# A minibinder against a DUF3846 domain-containing protein

The binder covered a largely nonpolar surface formed by two target helices, the loop following one of them and the edge of a strand, with charged side chains around the rim. The target was a DUF3846 domain-containing protein from unclassified Caudoviricetes, and the binder was 94 residues long.

Target sequence: MTNRLAVLLRTDGTLDQIDLGKTDRQALDALYSAIGCSAVDMIAIAPNLHLWVDDEALLDQDFTVDDEGRVTASAAVPNRYAGAIVTAVTQSILGQELYGNVVFTAGADEEGNTMGLRSDFVGTLEGWVAKIQPLLDDEEG

Starting binder: SDYVDLPVSLDNPEKLVEQLLKASRPTMAAFFSPSGDAAILIELERKEEDDDKGPFEIRYVDDDDEDEEETIEDLTYEEAKKLLQELLDWLNSP

All structures and effects on binding came from prediction, and are best read as plausible estimates rather than measurements. Each mutant was built on and compared with the incumbent, the best design up to that point. Changed residues belong to the binder, and the partners they contacted belong to the target.

## The first strand and the loops

In D11Q/M28W, the loop aspartate had touched Q91 and made a backbone hydrogen bond to it, while the methionine, on the first strand, had lain against R80 and L136. Predicted affinity rose, and the mutant became the incumbent. Q11 kept the hydrogen bond. W28 rested on R80 and A84 and hydrogen-bonded to E97. An indole offers both a broad face and an NH donor, which may have suited this partly charged site, although neither change was tested alone.

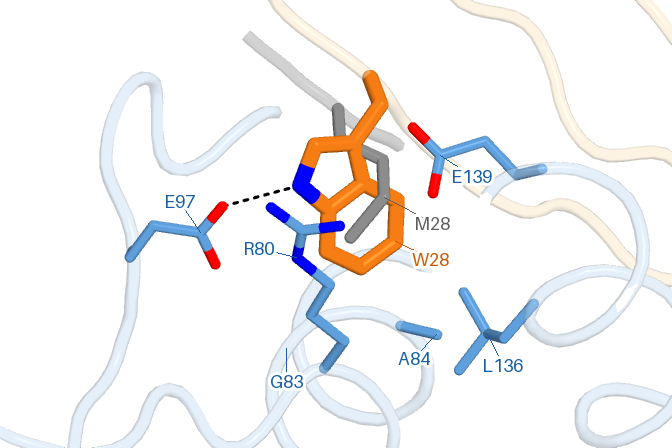
M28W near target R80, A84, E97 and L136, with the old side chain in gray, the new one in orange and target residues in blue. Throughout, dashed lines are the polar contacts of just the one model drawn; the discussion ignores those that don't recur across predictions.

D2N/A29L altered an N-terminal aspartate with a backbone hydrogen bond to N48 and a first-strand alanine that grazed T87 and I93. This mutant was expected to be a weaker binder. N2 preserved the bond and L29 packed against I93, while a salt bridge from binder R25 to target D60 disappeared. Leucine may have been too bulky for the space beside the target loop.

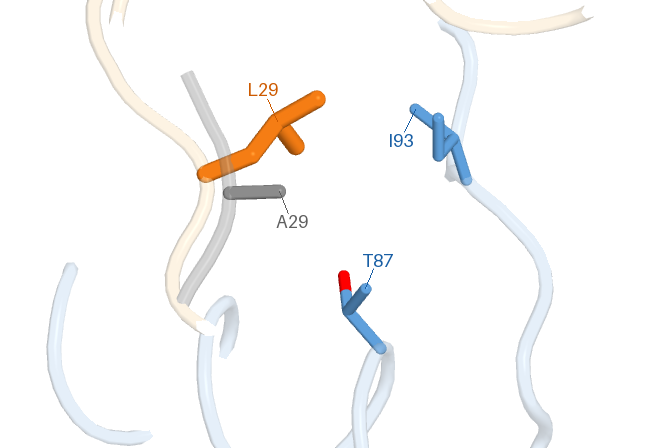
A29L beside target T87 and I93.

T27, at the start of the first strand, had brushed I93, and the loop residue E66 had rested on P134. With T27A/E66P, predicted affinity was essentially unchanged, so the incumbent stayed. A27 made no lasting contact, and proline took over the contact with P134. The R25 salt bridge was lost here too, suggesting that it mattered little.

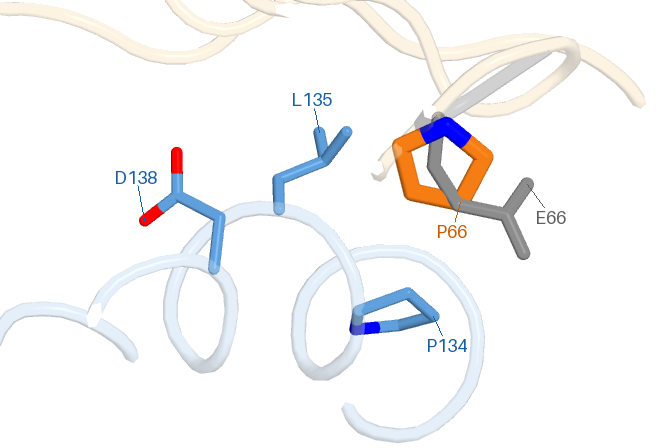
E66P near target P134, L135 and D138.

## The N-terminal segment and its neighbors

P7I/Q11H replaced a proline in light contact with A88 and the glutamine whose backbone bonded to Q91. The pair was predicted to weaken binding greatly. No reliable bound arrangement emerged, leaving no new contacts to interpret. Proline restricts the backbone, so its removal may have loosened the segment, but the histidine could also have been responsible.

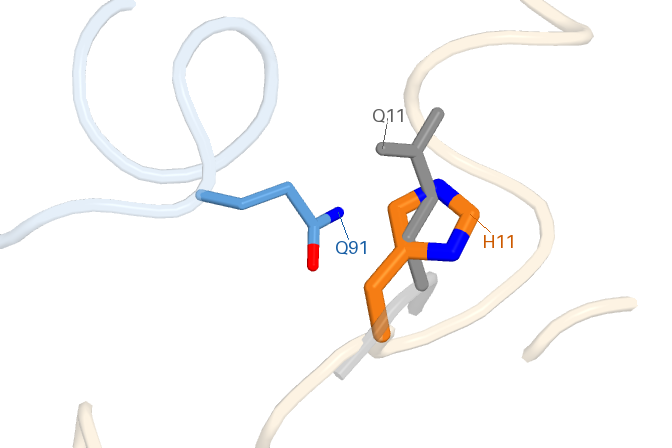
Q11H beside target Q91.

D2N/L6I/V8L involved the aspartate bonded to N48, a leucine lying among L49, V89, F121 and W128, and a valine against W128. The mutant was expected to be a stronger binder, and all three changes were carried forward. N2 kept its bond and added a contact with M115. I6 retained L49, V89 and W128 but not F121, and L8 stayed on W128. The reshaped aliphatic pair plausibly fitted this hydrophobic patch better, though the asparagine may have contributed.

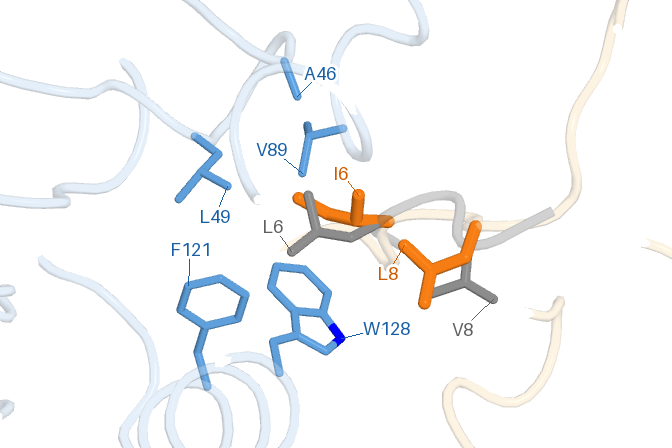
L6I and V8L among target L49, V89, F121 and W128.

Q11N/I40W shortened the residue bonded to Q91 and enlarged a second-strand isoleucine that only skimmed L135. Predicted affinity fell sharply. N11 still bonded to Q91 and W40 remained peripheral, while the contacts of binder N2 with M115 and binder F31 with T87 were lost. These small differences did not explain the size of the fall; tryptophan may have disturbed the binder's own packing.

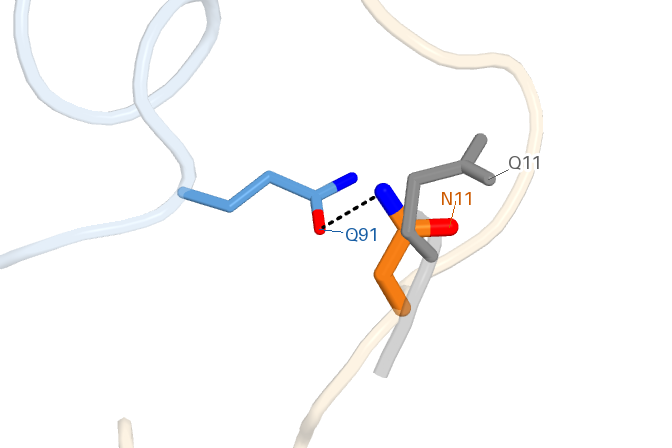
Q11N next to target Q91.

Before L16I/W28M, the helical leucine had touched Q91 and I93, and the tryptophan had covered R80, G83 and A84 while bonding to E97. The changes were predicted to weaken binding. I16 reached only Q91 and M28 only R80. This supported a role for the indole, although branching near the helix backbone at position 16 could have shared the cost.

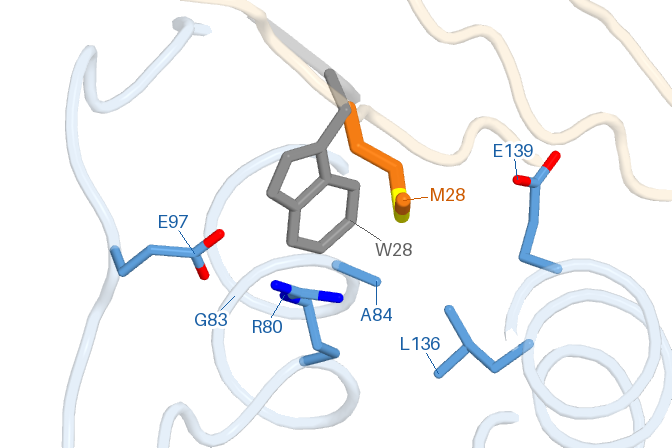
W28M near target R80, G83, A84 and E97.

L10S/T27H changed two marginal residues, a loop leucine near Q91 and the threonine near I93 and G95. A much weaker binder was expected. S10 remained marginal and H27 touched Q96. Elsewhere, binder Y3 gained N48, but N2 lost M115 and I6 lost W128. The N-terminal segment had apparently shifted, perhaps because serine could not provide leucine's nonpolar support.

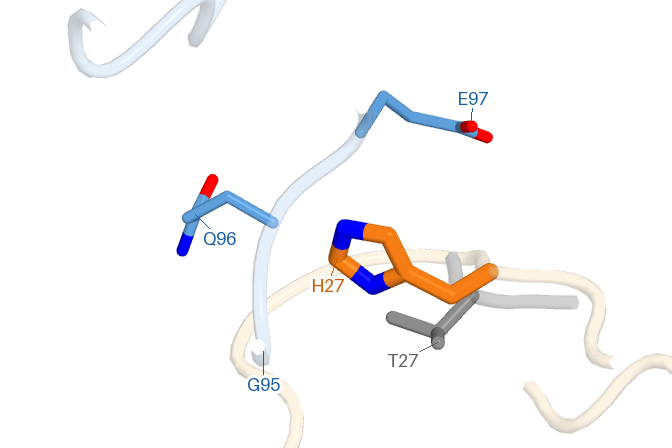
T27H near target G95, Q96 and E97, with the old binder laid onto the new pose.

In I6Y/F31Q, the isoleucine had sat among L49, V89 and W128, and the first-strand phenylalanine against T87 and I93. Predicted affinity dropped steeply, and the complex could not be modelled with confidence. Tyrosine may have overfilled a site suited to aliphatic residues, or glutamine may have removed needed hydrophobic surface.

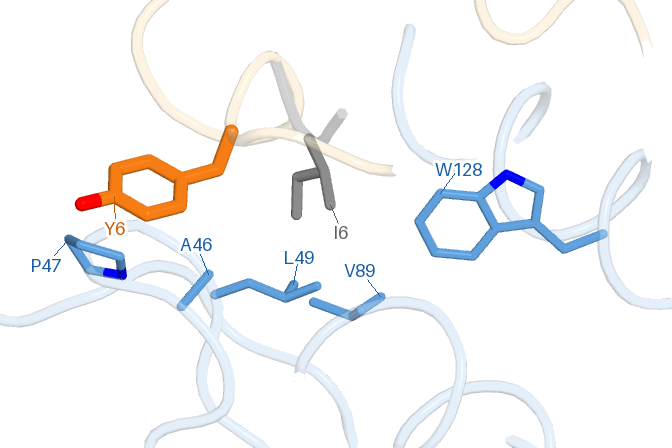
I6Y among target L49, V89 and W128.

V4P/I6L/L8V replaced a valine touching N48 and restored the starting residues at position 6, which contacted L49, V89 and W128, and position 8, which contacted W128. Binding was predicted to weaken. P4 settled on A46 and L49, but L6 only grazed T124 and W128, and V8 only Q91. Because the same leucine and valine had packed well earlier, the proline may have pulled the segment out of position.

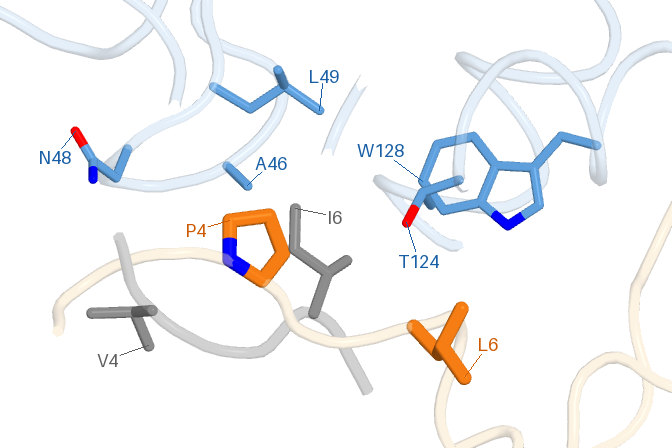
I6L and V4P near target A46, N48, L49, T124 and W128, with the old binder laid onto the new pose.

V4G/D67V removed the side chain touching N48 and replaced a fourth-strand aspartate that had no persistent partner. Predicted affinity rose, making this the new incumbent. G4 made no stable contact, whereas V67 packed on P134. Binder L10 gained Q91, T27 gained I93, and L16 moved from I93 to S92, while N2 lost M115 and Q19 lost its bond to the I93 backbone. Valine plausibly suited the rim better than an acid near target D138, and glycine may have let the N-terminal segment relax. Their effects were not separated.

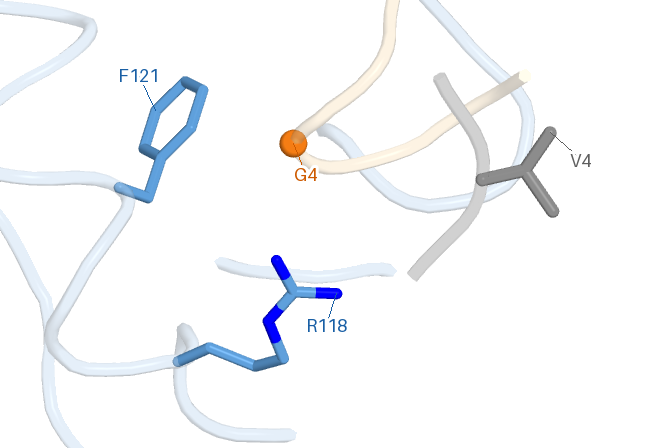
V4G near target R118 and F121, with the old binder laid onto the new pose.

## The sheet against the target helices

F32Y/I40M modified a first-strand phenylalanine enclosed by A88, W128, K131 and I132, and the isoleucine at the edge of L135. The pair was predicted to weaken binding substantially. Y32 kept all those neighbors and added a hydrogen bond to the W128 backbone, and M40 stayed peripheral. Binder Q19 gained bonds to S92 and I93, but T27 lost I93 and W28 lost both its packing and its backbone bond with L94. Accommodating the hydroxyl may have displaced the strand, though the methionine could not be excluded as a cause.

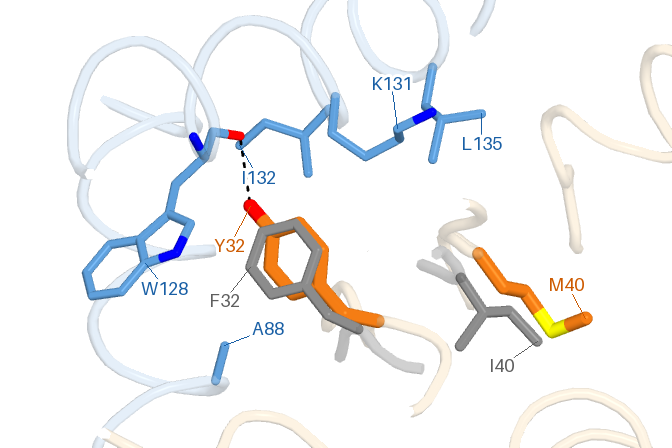
F32Y and I40M near target A88, W128, K131, I132 and L135.

L10I/D37N/D65G changed three loop residues: a leucine on Q91, an aspartate with a backbone hydrogen bond to K131, and an aspartate without a regular partner. Predicted affinity held about level, and the incumbent was retained. I10 touched Q91 more lightly, N37 kept the bond, and G65 brushed K131. Binder Q19 regained its bond to I93. Neither negative charge appeared essential.

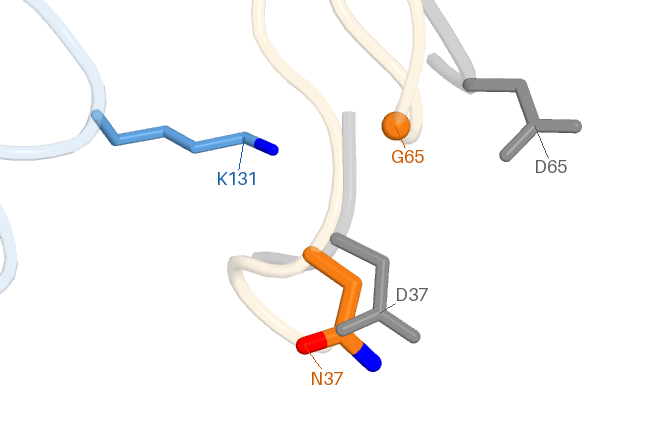
D37N and D65G beside target K131.

In A29L/F32I, the alanine had packed against T87 and I93, and the phenylalanine had filled the site between A88, W128, K131 and I132. The result was expected to be a far weaker binder. L29 lost T87 and I32 lost K131, while binder T27 again separated from I93 and W28 from L94. A larger residue at 29 and a smaller one at 32 may together have unseated the strand.

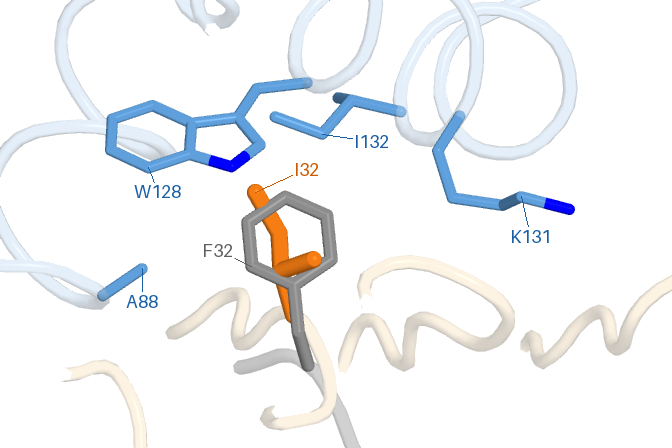
F32I among target A88, W128, K131 and I132.

L16I/L41Q replaced the helical leucine touching S92 and a second-strand leucine resting on L135. Predicted affinity fell markedly, with no dependable model of the complex. Glutamine would be a poor partner for the nonpolar L135, but L16I had also appeared in an earlier mutant with lower predicted affinity, so either change could have contributed.

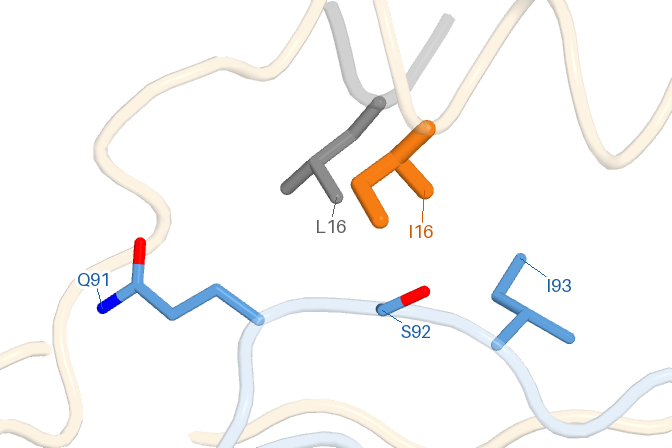
L16I near target Q91, S92 and I93.

A29L/D37N combined changes to the alanine against T87 and I93 and the aspartate bonded to K131. It was predicted to weaken binding severely. Both new residues kept those contacts, yet binder T27 lost I93, W28 lost its backbone bond to L94, and F31 lost Q91. D37N had been tolerated in another combination, whereas every mutant containing A29L lost predicted affinity. The leucine was therefore the likelier cause, perhaps by wedging the strand away from the target loop.

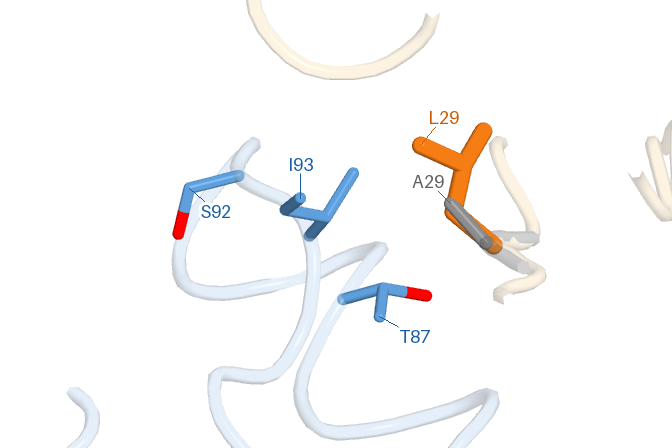
A29L near target T87, S92 and I93.

## The interface as a whole

The best design was the incumbent established by V4G/D67V. It carried D2N/V4G/L6I/V8L/D11Q/M28W/D67V relative to the start, had a confidently modelled interface and was expected to be a much stronger binder.

Final binder: SNYGDIPLSLQNPEKLVEQLLKASRPTWAAFFSPSGDAAILIELERKEEDDDKGPFEIRYVDDDDEVEEETIEDLTYEEAKKLLQELLDWLNSP

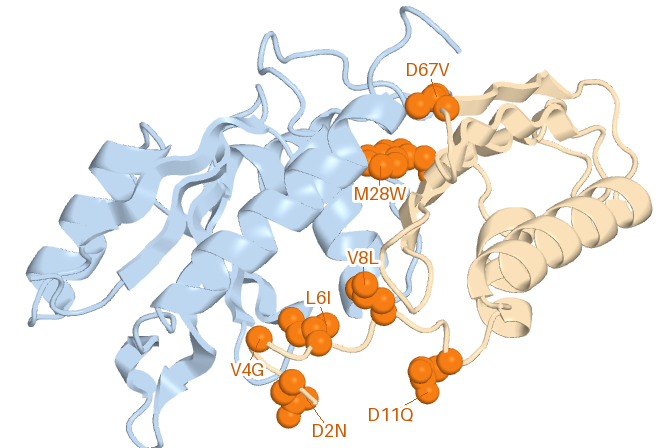
The final complex, with the target in pale blue, the binder in pale orange and side chains that differ from the start as orange spheres.

The predictions favored a first strand held close to the target, with backbone hydrogen bonds from binder W28 to L94 and from A30 to T87 and A88. Its preferred side chains were tryptophan at 28 for target R80, A84 and E97, a small alanine at 29 against T87 and I93, and phenylalanine at 31 and 32, the latter reaching A88, W128, K131 and I132.

Around that strand, the favored designs placed aliphatic residues at binder positions 6 and 8 by the target's L49, V89 and W128 patch, leucines at 16 and 20 against S92 and I93, and nonpolar residues at 41, 61 and 67 against L135 and P134. Target Q91 took backbone hydrogen bonds from binder S9 and Q11. At the rim, binder E43, R59 and D63 paired with target R80, D138 and K131, respectively.

The predictions argued most consistently against added bulk at position 29. Mutants that replaced P7, L16, F32 or I40, put an aromatic ring at 6, or introduced polar residues at 10, 31 or 41 were also disfavored, although each of these changes was tested only alongside another. A new hydrogen bond or local contact did not raise predicted affinity when the first strand lost its hold on the target loop.